The target is a YdhG-like domain-containing protein from the Terrabacteria group.

Target sequence: MQSRAADVDAYLAEVPTERWPVLVALRDRCRAALPGYEEGMAHGMPSYARRGIVAVAWASQKRYVSLYVMEAEVVDGHREELAASGASVGKGCIRFAGPEKIDLALVDRLLRATATSATALC

Starting nanobody, numbered sequentially along its chain: QVQLQESGGGLVQAGGSLRLSCAASAAISSIRMMGWYRQAPGKERAAAAAAPTENLHLAADSVKGRFTISRDNAKNTVYLQMNSLKPEDTAVYYCAAFTRSSPTYSYWGQGTQVTVSS

Here is the predicted structure of the unmutated complex.
């Protein structure tokens, strides 16, 4: 869902209450794994950018939580593990149908791989 | 193991106020978020308010402007100030918390009854 929220705090005030725990946790993991990135809003979503390039975004959608990892090679390298955890995986888009489907340790690995990839910011 | 203790529930007339408190045991250092949930008879448990940080306060639409959550990290305590109470606010109110390792609430209090009479 595209949001007009000015920042991530305002975005969190808009999301369904049942998603508060998982989205707060996801935000924490993004902040921790992406040092040197700026948190903000891009295309109506919480986003993490470095040198003006968005590398990661997430969103509360009607039926799922989305995690966007812009470098497709990072997603491809973890595709089987993501699918085994119950996520639906597309082109740089990872969809979690429920909070229990989000393996935060796996999310941490994706985010750190994004942060260390030489091509993540191209 | 975290233990959560609620206090402050009771009977109040419509339009009145109550203040709930929830204190966590000494093992709370891993607690990431604390909040208040409520369950009315015959209904599913629903979030009322949450405080991810001392500075970020979230409230469900049904209670916005009437309920105010606050969190004191030094005391491992969350408070719920409930004003302009309505009969539909009648419910068991539960304090809940989750840790950084899990995105679901792992710890719940036993609940405190709030009854709003007409």

Nothing here is measured in a lab: every structure and every outcome is a computed prediction.

Problem: Do L to R at position 56 and L to W at position 58, both in CDR2, plus Y to M at position 105 in CDR3, give better predicted affinity than the starting design?

Solution: No, far poorer, so the starting design remains the baseline. Its L56 rests against the target's D9, L58 against L12, A13 and W20, and Y105 against P21. The variant has no reliable pose. Tryptophan may be too bulky at 58, but three simultaneous mutations leave the cause open.

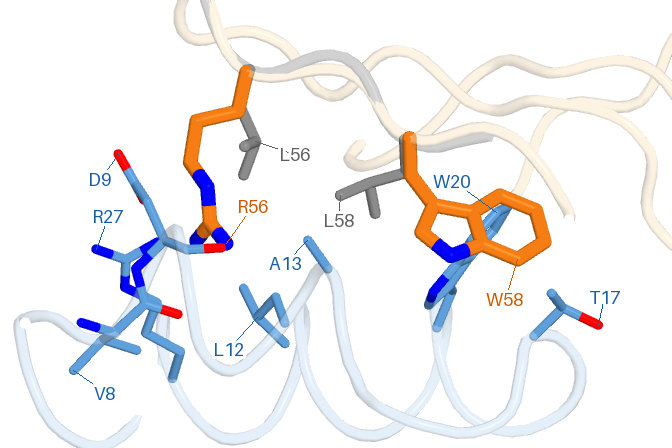
L to W at 58 and L to R at 56, overlaid on the earlier pose near target D9, L12, A13 and W20, with old side chains gray, new ones orange and target residues blue. The close-ups each come from a single predicted structure, whose polar contacts are dashed; some don't hold up in repeat predictions, and the text doesn't count them.

Problem: With M to I at position 33 in CDR1, does the binder retain less predicted affinity than the baseline?

Solution: Yes, it retains less. M33 lies against the target's W20 and P21, whereas isoleucine keeps no steady contact. New contacts in CDR3 do not compensate. The shorter, branched side chain probably lacks methionine's reach.

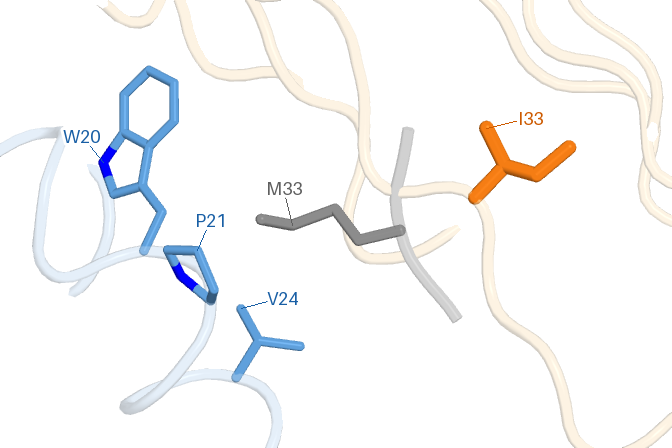
M to I at 33, with target W20, P21 and V24.

Problem: If the binder carries F to M at position 98 in CDR3, does its predicted binding get stronger?

Solution: Yes, it strengthens, and this variant becomes the baseline. F98 touches only the target's P21, while methionine reaches both P21 and V24. The binder's P103 also gains a backbone hydrogen bond with the target's V22. A flexible nonpolar chain seems to fit this helix surface better than a rigid ring.

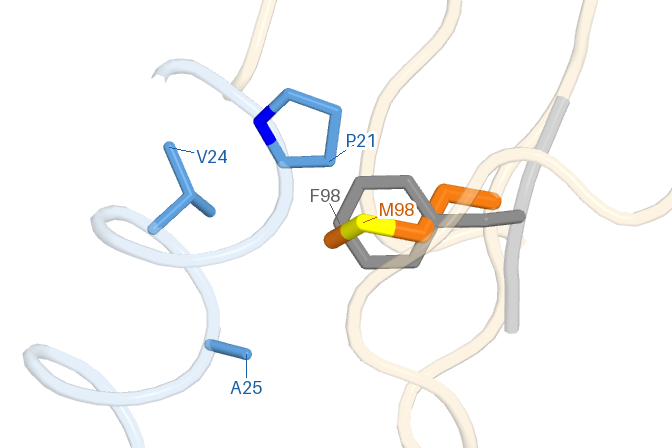
F to M at 98, with target P21, V24 and A25.

Problem: Should R to L at position 32 in CDR1, together with P to V at position 103 in CDR3, be avoided?

Solution: No, the pair boosts predicted binding and both are carried forward. Leucine gives up arginine's salt bridge to the target's D28 but still lies against V24 and D28. Valine keeps proline's packing on the target's V22 and L104, trades P99 for E100, and loses the backbone hydrogen bond. Nonpolar fit may outweigh those polar links, though neither mutation can be credited alone.

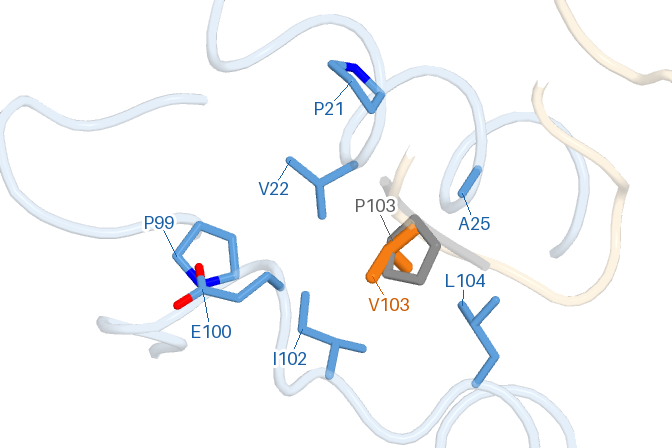
P to V at 103, with target residues including V22, P99, E100 and L104.

Problem: Take L to K at position 56, M to I at position 98 and R to H at position 100 in CDR3. Does the set help, hurt or make no difference?

Solution: It hurts predicted binding, and the baseline stands. Lysine touches the target's D9 as leucine does, with no salt bridge. Isoleucine keeps the target's P21 but loses V24. Histidine replaces arginine's salt bridge to the target's D28 with a hydrogen bond and preserves the backbone bond to R29. Reduced coverage at 98 is a plausible cause, but it is not isolated.

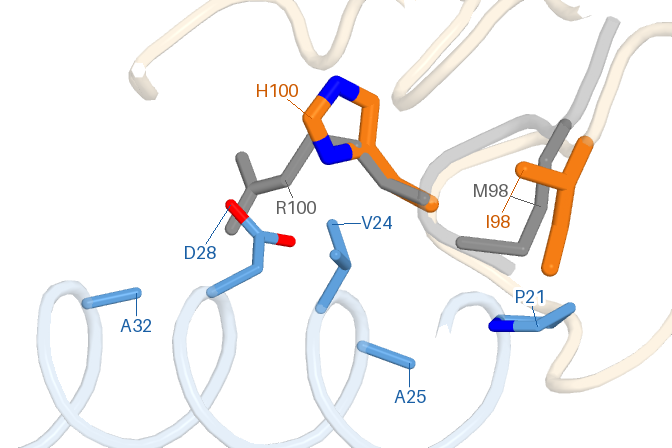
R to H at 100 and M to I at 98, with target residues including P21, V24 and D28.

Problem: A quick check on L to Q at position 58 with M to I at position 98: gain, loss or wash?

Solution: A large predicted loss. Glutamine keeps the target's W20 but lets go of L12 and A13, and isoleucine again misses V24. The neighbors shift too: the binder's framework residue A47 leaves T17 and W20, and its P52 moves from V24 to W20. A polar amide probably suits this greasy patch poorly, although the mutation at 98 may share the blame.

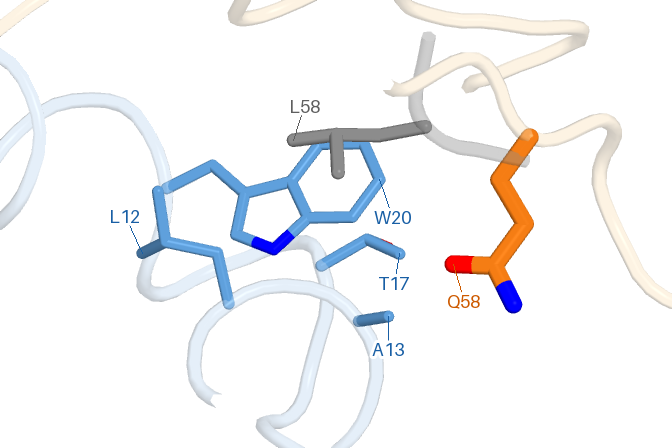
L to Q at 58, with target L12, A13, T17 and W20.

Problem: Does V to Y at position 103 give better predicted affinity than the baseline has?

Solution: No, poorer. Valine sits among the target's V22, E100 and L104. Tyrosine keeps L104 but otherwise lies along A25, D28 and R29, hydrogen bonding to D28. Meanwhile the binder's R100 loses its backbone bond to R29, and its T104 loses the target's E100. The ring appears too large for valine's niche and disturbs the loop.

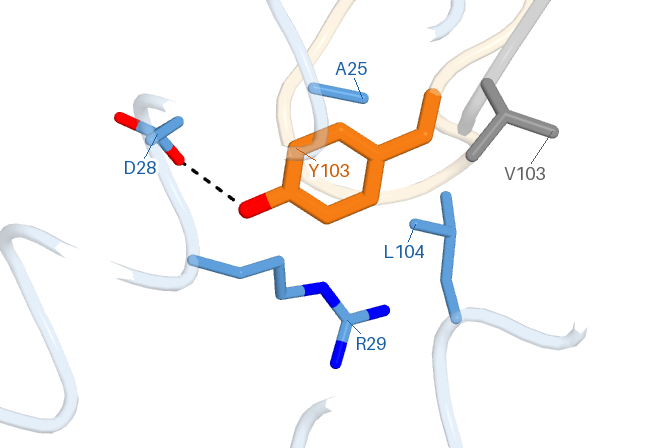
V to Y at 103, with the old binder overlaid on the new pose, beside target A25, D28, R29 and L104.

Problem: With M to A at position 33, L to K at position 58 and S to N at position 106 in CDR3, does the binder retain less predicted affinity?

Solution: Yes, it retains less. Alanine gives up methionine's contacts with the target's W20, P21 and V24. Lysine lies on T17 and W20, abandoning L12 and A13. Neither residue at 106 touches the target steadily, so the lost nonpolar packing at 33 and 58 is the likelier explanation.

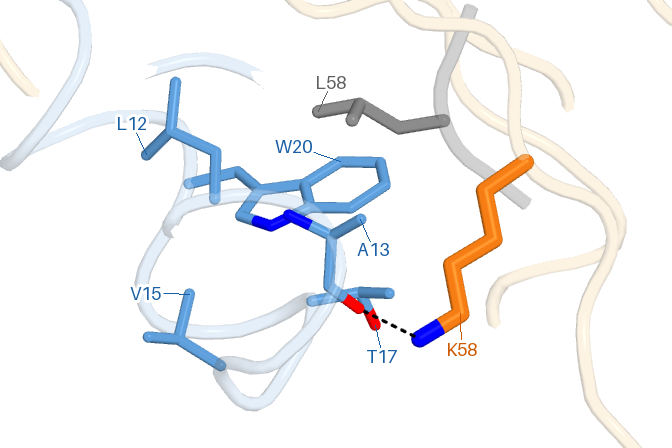
L to K at 58, with target residues including L12, A13, T17 and W20.

Problem: If the binder carries S to D at position 101 in CDR3, does its predicted binding get stronger?

Solution: No, it stays about the same, and the mutation is set aside. Both residues only graze the target's R29 and L104. Aspartate could in principle pair with that arginine, but no salt bridge appears.

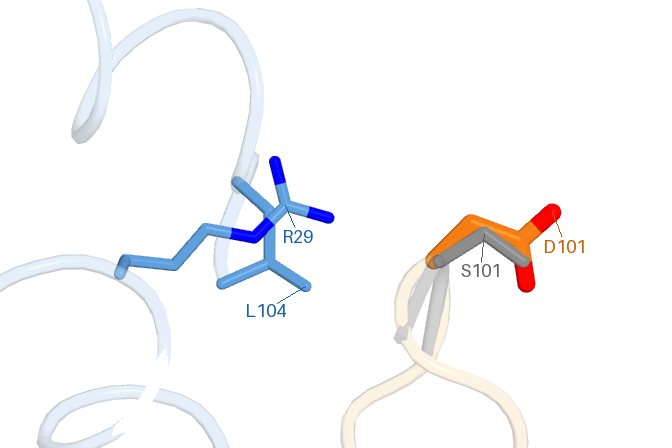
S to D at 101, with target R29 and L104.

Problem: Should L to P at position 58 be avoided?

Solution: Yes, predicted binding drops. Proline holds the target's W20 but not L12 or A13, and the binder's A47 and P52 lose their usual partners. As a lone mutation, this shows that position 58 matters in its own right. Proline's short ring probably cannot span the patch, and it may also strain the backbone.

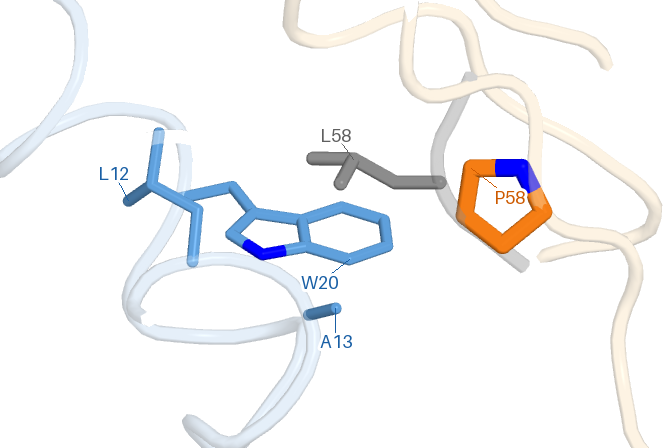
L to P at 58, with target L12, A13 and W20.

Problem: How would you rate L to V at position 58 with S to Q at position 102 in CDR3: helpful, harmful or neutral?

Solution: Harmful to predicted binding. Valine keeps the target's A13 and W20 but falls short of L12, while glutamine, like serine, only brushes A25 and L104. The binder's V103 also slips off the target's V22 and E100. Being nonpolar seems insufficient at 58 without leucine's length, though the mutation at 102 may contribute.

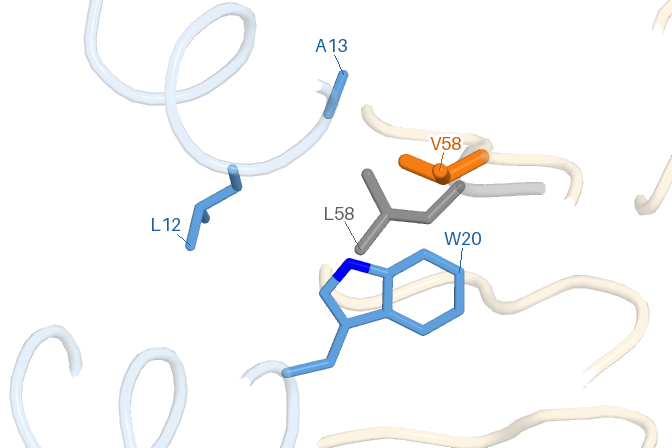
L to V at 58, with target L12, A13 and W20.

Problem: Is P to S at position 52 in CDR2, with Y to G at position 105, a gain, a loss or a wash?

Solution: A large predicted loss. In the baseline, P52 presses on the target's V24 and Y105 on P21; the variant yields no trustworthy pose. Each mutation removes a ring and adds backbone freedom, so either could cost packing or loop shape.

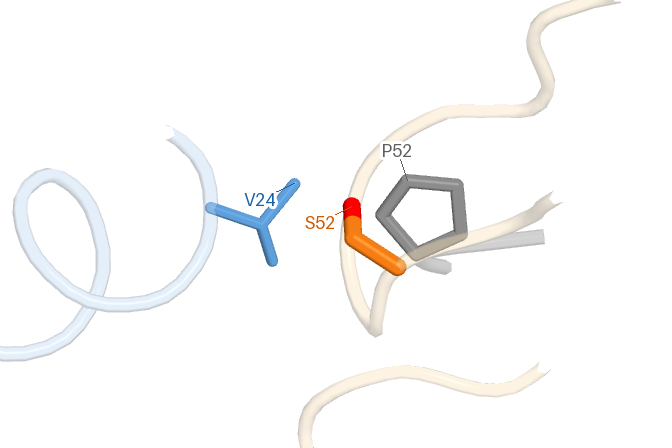
P to S at 52, overlaid on the earlier pose beside target V24.

Problem: Do M to L at position 98, S to D at position 101 and Y to F at position 105 give better predicted affinity?

Solution: Yes, better, and all three enter the baseline. Their partners on the target are unchanged: P21 and V24 for leucine, P21 for phenylalanine, and a glancing touch of R29 and L104 for aspartate. The contacts therefore do not explain the gain. Since D101 is neutral alone, a subtly better nonpolar fit at 98 or 105 is a reasonable guess.

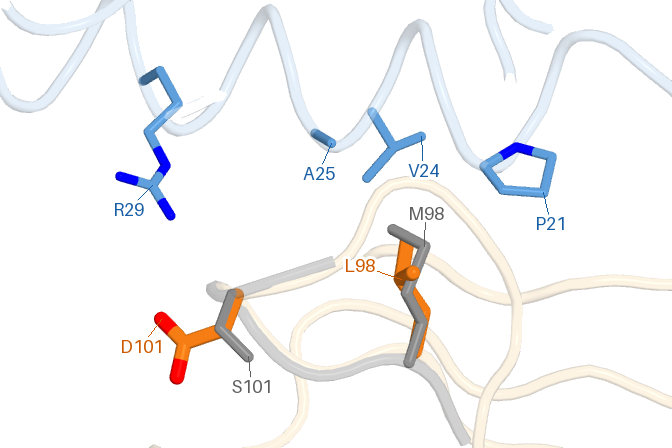
M to L at 98 and S to D at 101, with target P21, V24, A25 and R29.

Problem: With A to R at position 50 in CDR2, does the binder retain less predicted affinity?

Solution: Yes, far less. Alanine sits against the target's W20. Arginine still touches it and adds hydrogen bonds to T17 and a salt bridge to E18. However, the binder's A47 loses T17 and W20, its P52 loses V24, and its R100 comes close to the target's like-charged R29. The long side chain seems to push the binder out of position, costing more than the new bonds repay.

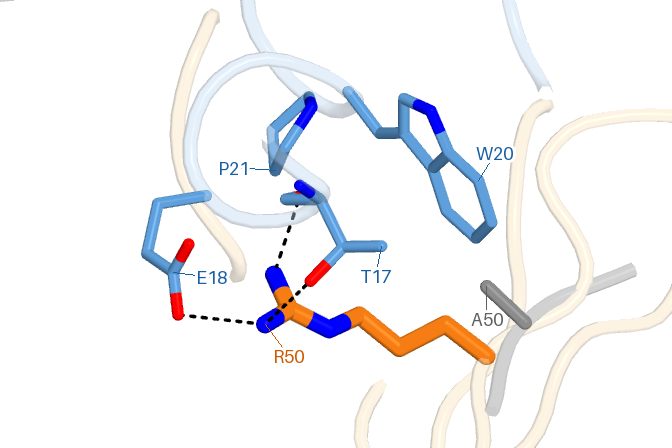
A to R at 50, with target T17, E18, W20 and P21.

Problem: If the binder carries L to N at position 32, L to R at position 56 and F to Y at position 105, does predicted binding strengthen?

Solution: No, it stays about the same, and the baseline is kept. Asparagine retains the target's D28 but loses V24, arginine still lies on D9, and tyrosine on P21. New hydrogen bonds, from the binder's N55 to the target's R27 and between the backbones of binder V103 and target V22, may offset the lost packing. Arginine at 56 is evidently tolerable here, which hints that the first round's loss arises at 58 or 105.

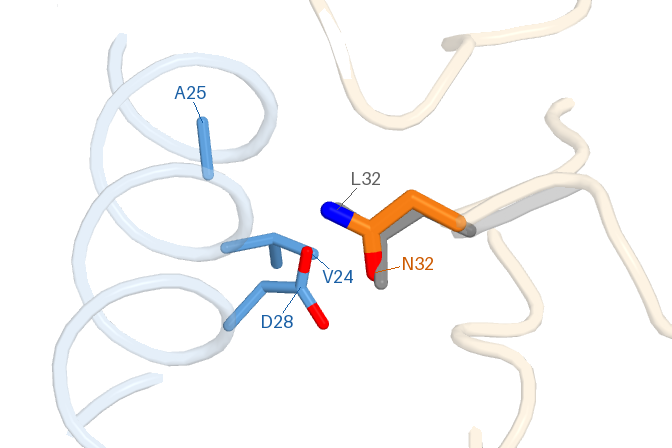
L to N at 32, with target V24, A25 and D28.

Problem: Should S to Y at position 102 be avoided?

Solution: Not necessarily; it is predicted to be neutral, and it is not carried forward. Despite its size, tyrosine only skims the target's A25 and L104, as serine does. This position probably faces mostly solvent, where extra bulk changes little.

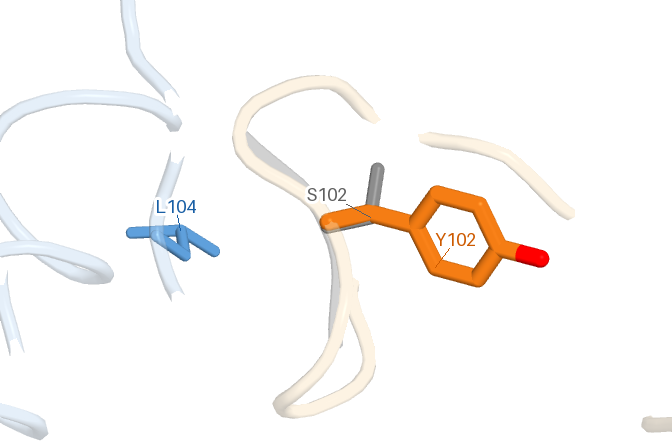
S to Y at 102, with target L104.

Problem: Do R to S at position 100 and D to E at position 101 help, hurt or make no difference?

Solution: They make little predicted difference, so the baseline stays. Serine loses the salt bridge to the target's D28 but keeps the backbone hydrogen bond to R29, and glutamate remains at the fringe of R29 and L104. The salt bridge looks dispensable, unless a new backbone bond between binder V103 and target V22 masks its loss.

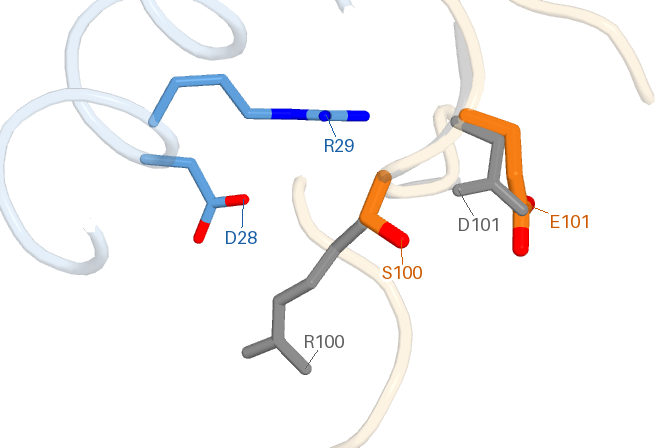
R to S at 100 and D to E at 101, with target D28 and R29.

The best design is the baseline from round 13, with a confidently modelled interface and far better predicted binding than the start. It carries R to L at position 32, F to L at 98, S to D at 101, P to V at 103 and Y to F at 105.

Final sequence: QVQLQESGGGLVQAGGSLRLSCAASAAISSILMMGWYRQAPGKERAAAAAAPTENLHLAADSVKGRFTISRDNAKNTVYLQMNSLKPEDTAVYYCAALTRDSVTFSYWGQGTQVTVSS

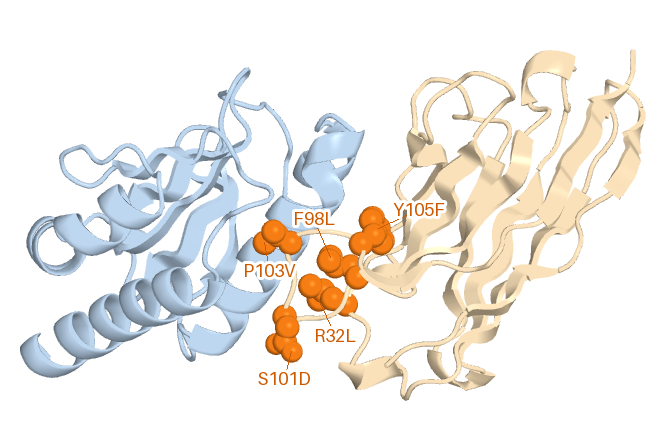
The whole final complex, with the target pale blue, the binder pale orange and side chains that differ from the start as orange spheres.

The predictions favor a binder that covers the target's nonpolar helical surface, around L12, A13, W20, P21, V22 and V24, with closely fitting hydrophobic side chains. On the binder, they favor leucine at 58 to span that surface's L12, A13 and W20, methionine at 33 to reach W20, and a small residue at 50. Leucine or methionine at 98 covers both P21 and V24, and compact valine suits 103. Proline at 52 and an aromatic ring at 105 look worth keeping, though they are only changed alongside other positions.

Binder positions 32, 56, 100, 101 and 102 appear more forgiving, and salt bridges to the target's D28 seem optional. The predictions disfavor shortening 33, replacing leucine at 58, and putting bulk at 50 or 103, even when the larger side chain brings new hydrogen bonds or a salt bridge.